What makes a binder better against the HIT domain-containing protein from Apibacter muscae?

The target is the HIT domain-containing protein from Apibacter muscae, and the sequence below may be only one domain of it.

Target sequence: MSSIFSKIIIGEIPCYKIAEDDKFIAILDAFPVVQGHVLVIPKKETDQLFKLPREEYNELMSYTYNIAQAVKKAIPCERVGMVVQGLEIPHVHVHLIPLNEPSDLQFEKKLKLTVNEFETIANKIKSYL

Starting binder, a 63-residue minibinder: MSEKAFERMLDLILEYSDEAKMIVFDFDGRILEIYDKDGNYKKITVTEDGATIEDKSPEDDLQ

The predicted pose of the binder on its target:
């Protein structure tokens, strides 16, 4: 019943946290397509982003924008892409992906990072918050 | 990005979100791409005064 992201929020599953407030959490994707791939996740368990009340949608997008600025400063990239897939997603999450070339959006190709690499990336992004 | 351009981007995302499979937004370039299930997309450039919208397909992505 509870999503994997809800389990991360309550601490049942470990994560590399970037930021958190009472409504949102930002974490590194554990199976990133590139270094600095971040997920922004509302703590409210909602399955469809675009069915959120307008105020909640605006708050999520504003939070996401602030995280994206920190990612841009921390990770060498041409731009930061915000990706939301319209597939059935049990818990809304927004991908922030540092992009240098079109192939960086290949979700089938995942990086395997060490704990040290994840911690270094997370700390670097946090330093620009 | 100015507050007006940001609000316009948010409105455009909502307007085109039905049937969207994937949405990509370039925060630096103010470019919004809204993909459908077939790989066709709208490329939207958001400006201070409005937006330009371009219908694109996988065929358009070939060299």
């Amino acid at each position: 019943m509870s999503s994997i992201f809800s389990k991360i929020i309550i601490g049942e599953i470990p994560c590399y946290k970037i930021a958190e407030d009472d409504k949102f959490i930002a974490i590194l994707d554990a199976f990133p397509v590139v270094q600095g791939h971040v997920l922004v996740i509302p703590k409210k368990e909602t399955d469809q982003l675009f069915k959120l009340p307008r105020e909640e949608y605006n708050e999520l997008m504003s939070y996401t924008y602030n995280i994206a600025q920190a990612v841009k400063k921390a990770i060498p990239c041409e731009r930061v892409g915000m990706v939301v897939q319209g597939l059935e997603i049990p818990h809304v999450h927004v991908h922030l992906i540092p992009l240098n070339e079109p192939s960086d959006l290949q979700f089938e190709k995942k990086l395997k990072l060490t704990v040290n690499e994840f911690e270094t990336i997370a700390n670097k992004i946090k330093s620009y918050l | 990005m100015s507050e007006k351009a940001f609000e316009r981007m948010l409105d455009l995302i909502l307007e085109y979100s039905d049937e969207a499979k994937m949405i990509v937004f370039d925060f630096d370039g103010r470019i919004l791409e809204i993909y459908d299930k077939d790989g066709n997309y709208k490329k939207i450039t958001v400006t201070e005064d409005g937006a330009t919208i371009e219908d694109k397909s996988p065929e358009d992505d070939l060299q």

Every structure and every binding outcome here came out of a computer model; nothing was measured at the bench.

The first round made three substitutions in the binder at once, L14M/S17W/I23Y. Leu14 and Ser17 sit on the first helix and Ile23 on the first strand. The model gave no trustworthy placement of the template on the target, so what these residues touched can't be said. The triple variant scored below the template in predicted binding, and the template stayed as it was. The variant had no reliable placement either. The serine to tryptophan change is the largest jump in size, but with three changes together none can be singled out.

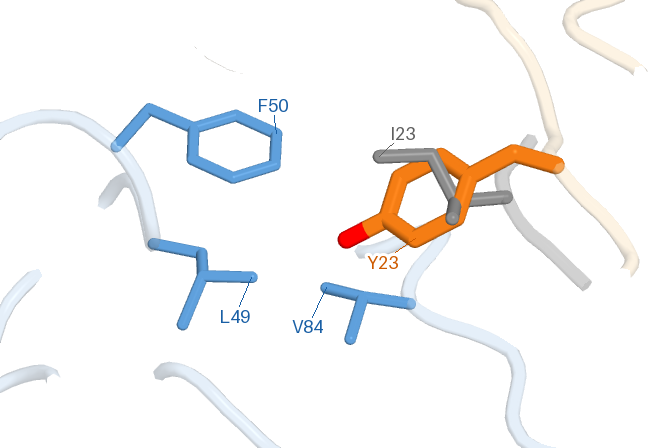
Close-up of I23Y, with the old side chain in gray, the new one in orange and target residues Leu49, Phe50 and Val84 in blue. The close-ups each come from a single predicted structure, whose polar contacts are dashed; some don't hold up in repeat predictions, and the text doesn't count them.

The second round tried L10Y/L14V/M22L, again on the starting binder. Leu10 and Leu14 are on the first helix, Met22 on the first strand, and their contacts were still unknown. This set was predicted to impair binding, so it was dropped. All three changes keep a largely greasy character while altering size and shape, which suggests that greasiness alone was not enough. The model offered no contacts to test that idea.

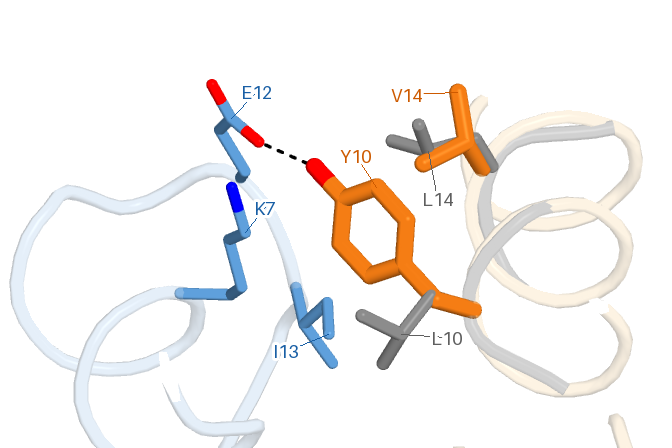
Close-up of L10Y and L14V, with the old binder laid onto the new pose and target residues Lys7, Glu12 and Ile13 drawn.

Round three was a single substitution, F27Y, in the loop after the first strand of the binder. It adds one hydroxyl group to the ring of Phe27, whose partners on the target could not be named. The variant scored below the template, which was kept. With no dependable placement before or after, the most one can infer is that the added polar group did not suit this version of the binder.

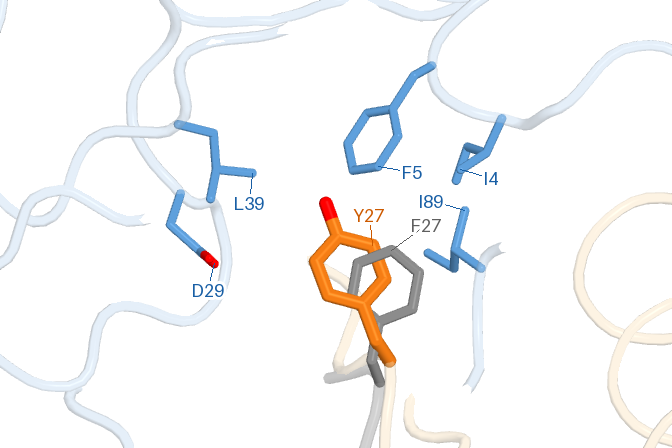
Close-up of F27Y, with the old binder laid onto the new pose and target residues Ile4, Phe5, Asp29, Leu39 and Ile89 drawn.

Next came V24I, on the binder's first strand. Isoleucine is valine with one more carbon, so this was about as gentle as a substitution gets. No contact of Val24 was known. The computed result was a loss, and the template carried on unchanged. The new side chain had no reliable contacts to report, but the extra bulk is the only real difference, so a tight fit around this position is a fair guess.

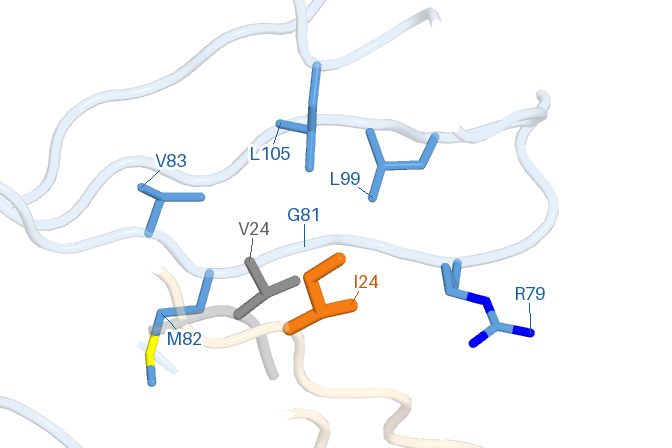
Close-up of V24I, with target residues Arg79, Gly81, Met82, Val83, Leu99 and Leu105 drawn.

Round five returned to position 14 of the binder's first helix with L14E alone, replacing a greasy side chain with a negatively charged one. What Leu14 touched was still an open question. The change was expected to hurt binding, and it was not kept. No dependable contacts appeared for Glu14. The likely reason is that a charge is costly wherever a greasy residue had been buried, whether against the target or within the binder.

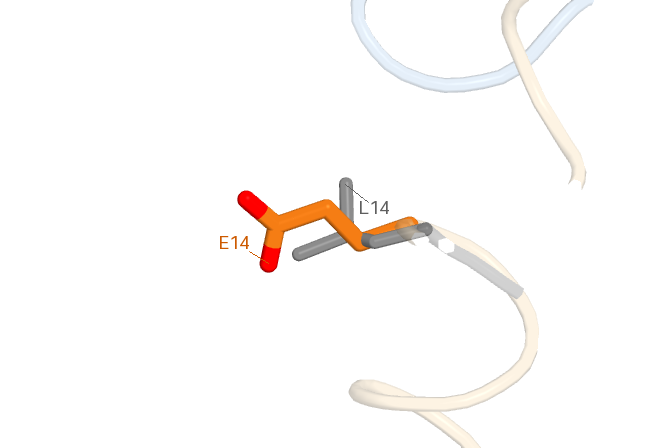
Close-up of L14E, with the old binder laid onto the new pose and no target residue close enough to be drawn.

The sixth round combined M1Y/I13V/D28E. Met1 is at the flexible start of the binder, Ile13 on the first helix and Asp28 in the loop after the first strand; none had a contact that could be quoted. Together they gave a predicted loss, and the template was retained. Valine is smaller than isoleucine, and glutamate is longer than aspartate with the same charge. Which of the three did the harm can't be told, as the variant's placement was no clearer.

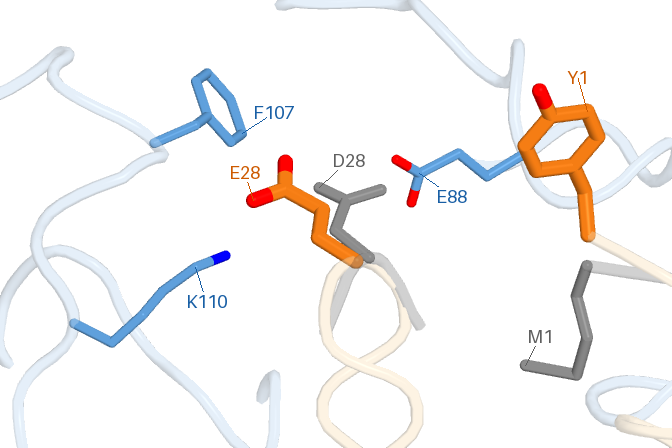
Close-up of D28E and M1Y, with the old binder laid onto the new pose and target residues Glu88, Phe107 and Lys110 drawn.

Round seven tested F6K, near the start of the binder's first helix. It swaps a large aromatic ring for a long, positively charged chain, at a residue whose role at the interface was not yet visible. The two versions came out level in predicted binding, so the template was left alone. Lys6 gained no contact that could be trusted, and nothing in the model explains why so drastic a change made so little difference.

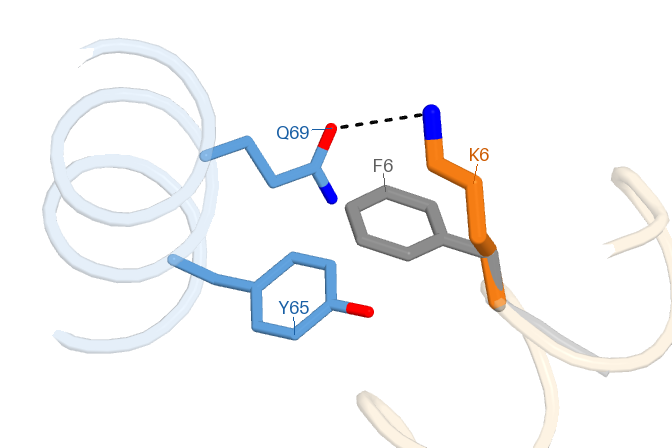
Close-up of F6K, with the old binder laid onto the new pose and target residues Tyr65 and Gln69 drawn.

The eighth round was S17R/M22T/D26K, one change on the binder's first helix and two on its first strand. It added two positive charges, removed a negative one and traded a greasy methionine for a smaller, more polar threonine. The old contacts were unknown. The set scored below the template and went no further. The shift in charge may have mattered, but the changes came as a group and the new placement was not dependable.

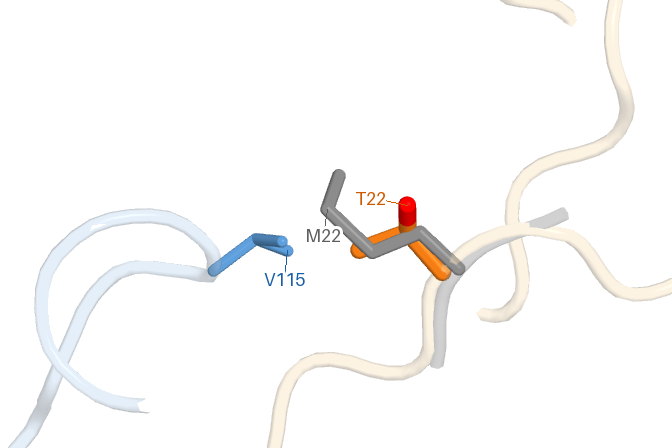
Close-up of M22T, with the old binder laid onto the new pose and target residue Val115 drawn.

Round nine went back to binder position 27 with F27L, which replaces the aromatic ring with a smaller, branched greasy side chain. The template still gave no firm partner for Phe27. Leucine was predicted to impair binding, and phenylalanine stayed. No reliable new contacts were seen. Taken with the earlier F27Y result, this suggests that the template needed both the ring and its greasy character here.

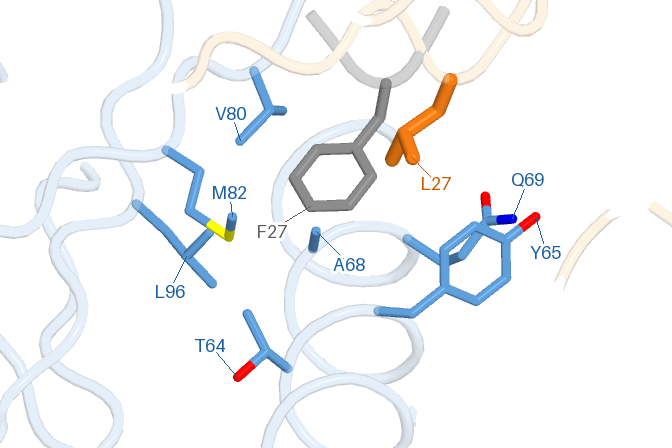
Close-up of F27L, with target residues Thr64, Tyr65, Ala68, Gln69, Val80, Met82 and Leu96 drawn.

In the tenth round, L10S cut a greasy side chain on the binder's first helix down to a small polar one. Leu10 had no contact that could be named beforehand. Predicted binding fell, and the substitution was discarded. Ser10 showed no dependable contact either, though losing greasy surface is a plausible cause.

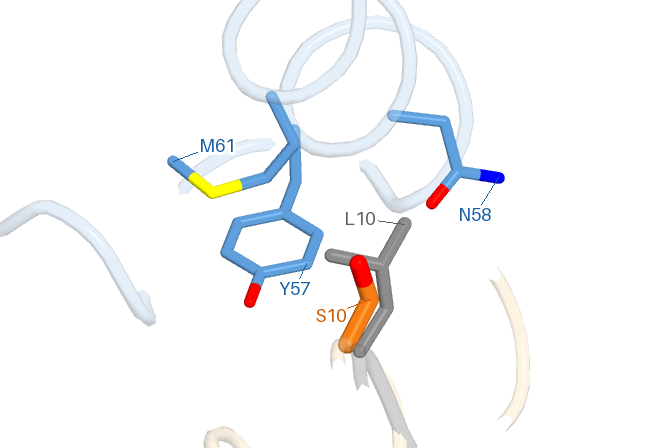
Close-up of L10S, with target residues Tyr57, Asn58 and Met61 drawn.

The eleventh round put L10Y with two changes on the binder's first strand, F25A and D26E. Phe25 lost its ring, while Asp26 kept its charge on a longer side chain. None of the three had known partners. The model expected this set to hurt, and the template was not altered. This was the second set containing L10Y to lose, but tyrosine was never tried there alone, so it can't be blamed with certainty.

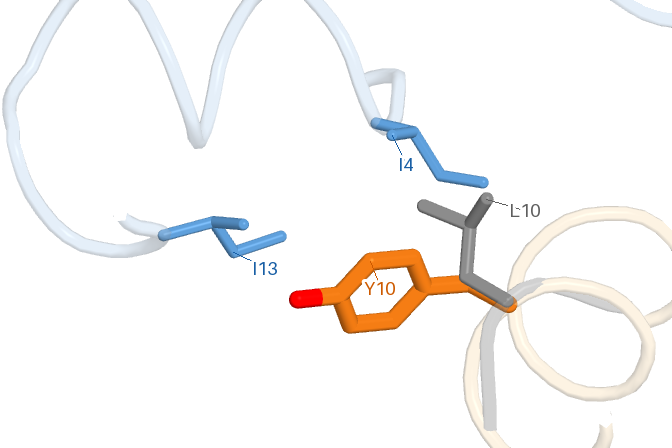
Close-up of L10Y, with the old binder laid onto the new pose and target residues Ile4 and Ile13 drawn.

Round twelve was K21I, at the beginning of the binder's first strand, exchanging a positive charge for a greasy branched side chain. What Lys21 did at the interface was not yet known. The variant ranked lower in predicted binding, and lysine was kept. No trusted contact followed the change. Lysine's charge may help here, perhaps only by keeping the binder soluble and well folded, but the model does not show how.

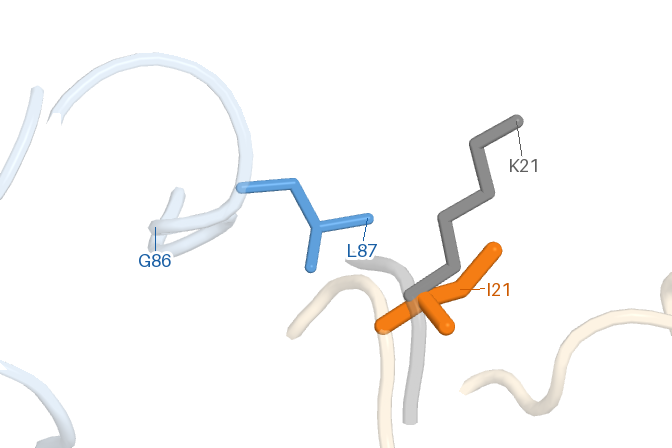
Close-up of K21I, with target residues Gly86 and Leu87 drawn.

Round thirteen isolated L14M, a substitution first seen in the opening triple. Methionine is about as greasy as leucine but longer and more flexible. The partners of Leu14 remained unclear. On its own, L14M still gave a predicted loss, so leucine stayed. No reliable contacts were available for Met14, but the shape of the side chain seems to matter here as well as its greasiness.

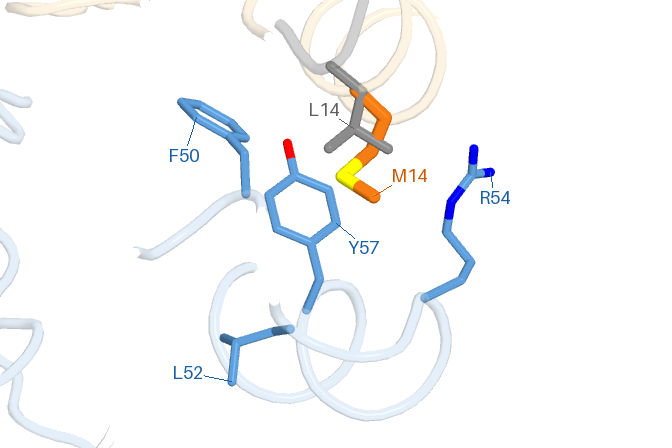
Close-up of L14M, with target residues Phe50, Leu52, Arg54 and Tyr57 drawn.

The fourteenth round joined A20Y/K21E/D28N. Ala20 sits in the loop before the binder's first strand, Lys21 at the strand's start and Asp28 in the loop after it. The set brought in a bulky ring, reversed one charge and removed another, all at residues without known contacts. It scored below the template and was not adopted. Either charge change could be at fault, as could the ring; the model gave no placement that would decide it.

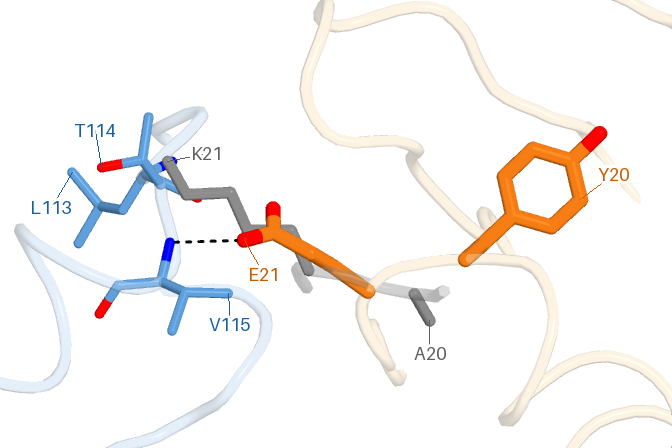
Close-up of K21E and A20Y, with the old binder laid onto the new pose and target residues Leu113, Thr114 and Val115 drawn.

Round fifteen was G29N, in the loop just after the binder's first strand. Glycine has no side chain, so it had little to offer the target directly, and its surroundings were unknown. The predicted gain was large, and G29N became part of the template. The model now placed the binder clearly, yet Asn29 itself made only slight contact with the target's Arg79. That seems too little to account for the gain. Asparagine leaves a loop less floppy than glycine does, which may have helped, but this is a guess.

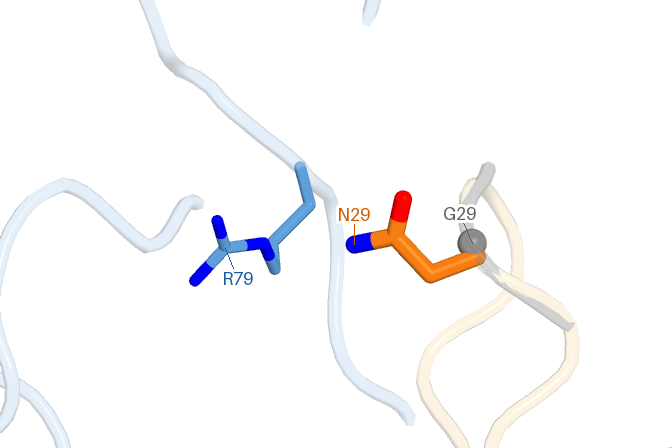
Close-up of G29N, with target residue Arg79 drawn.

The sixteenth round made I13M on the binder's first helix. With contacts now readable, Ile13 could be seen packing against Phe50 on a target helix. The substitution was predicted to improve binding and joined the template. Met13 still packed on Phe50 and also reached the target's Met61 and Met82. The longer, flexible, greasy side chain probably covers more of this greasy patch.

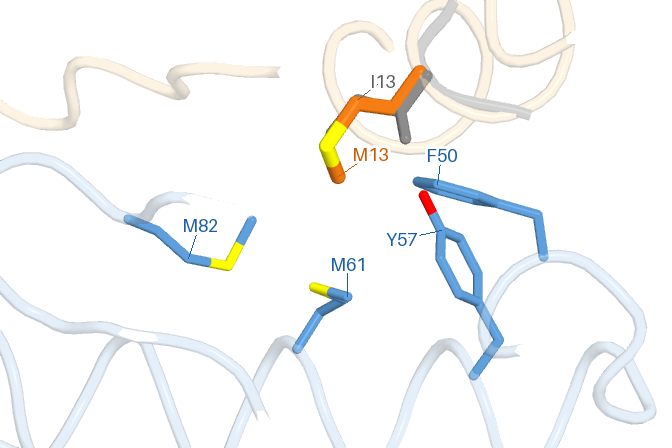
Close-up of I13M, with target residues Phe50, Tyr57, Met61 and Met82 drawn.

Round seventeen tried K21Q/I23M/D28R. In the template, the backbones of Lys21 and Ile23 were hydrogen bonded to the backbones of the target's Gly86 and Val84, and Ile23 also packed on the target's Phe50. Asp28 formed a salt bridge with the target's Lys72, lay against Arg79 and hydrogen bonded to the backbone of Val80. The variant scored far below the template and was rejected. Its placement was no longer dependable, so none of those contacts could be counted on. A positive Arg28 facing Lys72 and Arg79 would be expected to repel them, though the other two changes may share the blame.

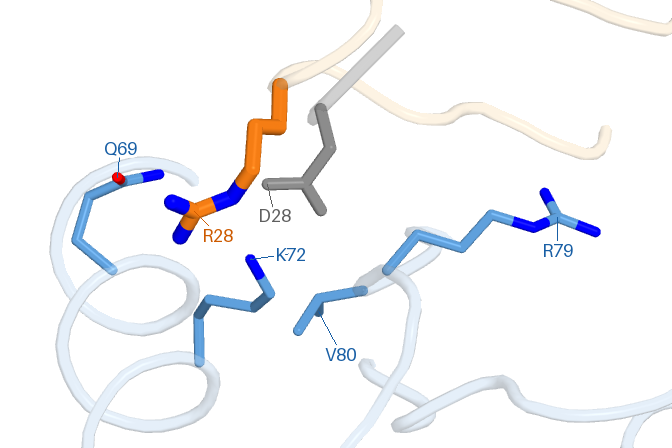
Close-up of D28R, with the variant laid onto the earlier design's pose and target residues Gln69, Lys72, Arg79 and Val80 drawn.

In round eighteen, L14F put an aromatic ring at binder position 14, where Leu14 packed on the target's Phe50, Arg54 and Tyr57. Predicted binding dropped, and leucine was kept once more. Phe14 touched the same three target residues, so the contacts don't explain the loss. The ring may simply be too bulky for the space.

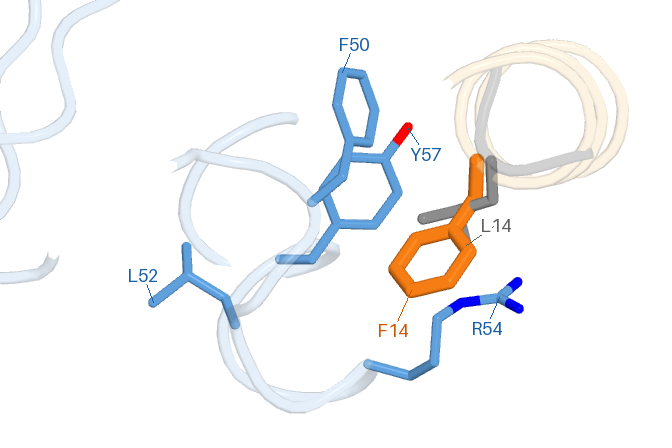
Close-up of L14F, with target residues Phe50, Leu52, Arg54 and Tyr57 drawn.

Round nineteen combined A5V/S17G/F27Y. Ala5, on the binder's first helix, had no steady contact with the target, and Ser17 packed on the target's Phe50. Phe27 packed on the target's Tyr65, Ala68, Val80, Met82 and Leu96, with a backbone to backbone hydrogen bond to Val80. The trio was predicted to improve binding and was carried forward. Val5 still had no steady contact, and Gly17 only grazed Phe50. Tyr27 kept all its partners and added Gly81, while the binder's Asp26 no longer packed on the target's Arg79. F27Y alone had lost on the starting binder, so the gain may depend on the newer background or on the other two changes.

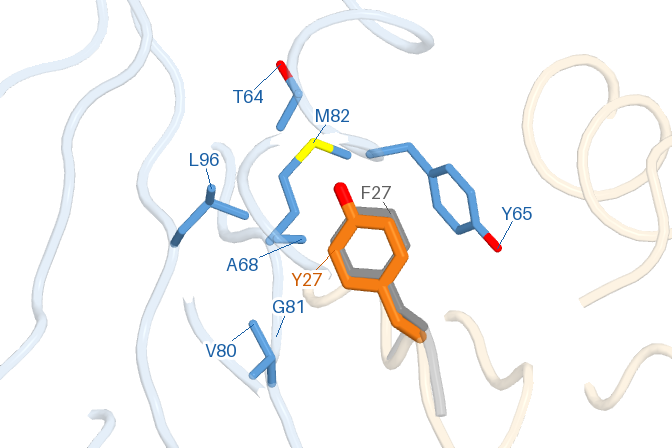
Close-up of F27Y, with target residues Thr64, Tyr65, Ala68, Val80, Gly81, Met82 and Leu96 drawn.

That was the last round, and its product was the best design overall, predicted to bind far better than the starting binder. It carries A5V, I13M, S17G, F27Y and G29N.

Best design: MSEKVFERMLDLMLEYGDEAKMIVFDYDNRILEIYDKDGNYKKITVTEDGATIEDKSPEDDLQ

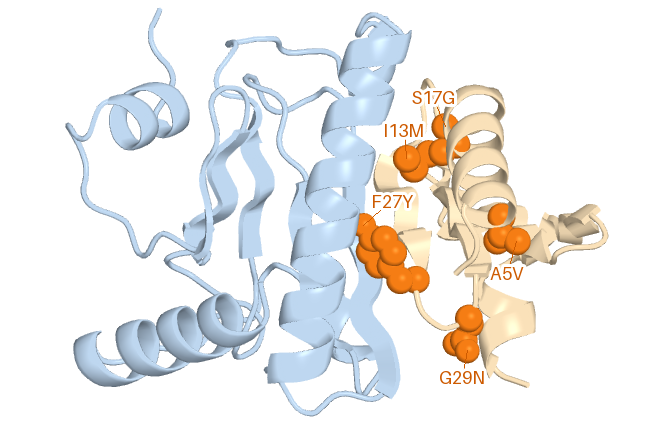
The whole final complex, with the target in pale blue, the binder in pale orange and the side chains that differ from the start as orange spheres.

So what does this target want, going by the predictions? On one side, its helices offer a greasy, partly aromatic surface that includes Phe50, Tyr57, Met61 and Tyr65. The binder's first helix covers it with Phe6, Leu10, Met13 and Leu14. Leucine is the safest choice at 14, since methionine, glutamate and phenylalanine each lost there alone. At 10, keep leucine: serine lost alone, and tyrosine lost twice in company. A long, flexible methionine is favored at 13. Position 6 looks more forgiving, because lysine came out level there, though that was tested before the binder had a clear placement. Asp11 adds a salt bridge to the target's Arg54 and is worth keeping.

On the other side, the binder's first strand pairs with the target strand running from Val80 to Gly86, through backbone hydrogen bonds from positions 21, 23, 25 and 27. Ile23 and Val24 add greasy packing, and even the small step to isoleucine at 24 was predicted to hurt. Lysine is favored at 21, though the contacts don't say why. Position 27 wants an aromatic ring: leucine lost, and tyrosine won only in the later combination.

The target also shows positive charge at Lys72 and Arg79, which the binder's Asp28 and Asp26 meet with salt bridges. Keep both aspartates and avoid positive side chains there, bearing in mind that every change at these two positions was tested alongside others. Asparagine at 29 brought the largest predicted gain, for reasons its own contacts don't reveal. Small residues look better than tryptophan or arginine at 17, but that too rests only on combined changes.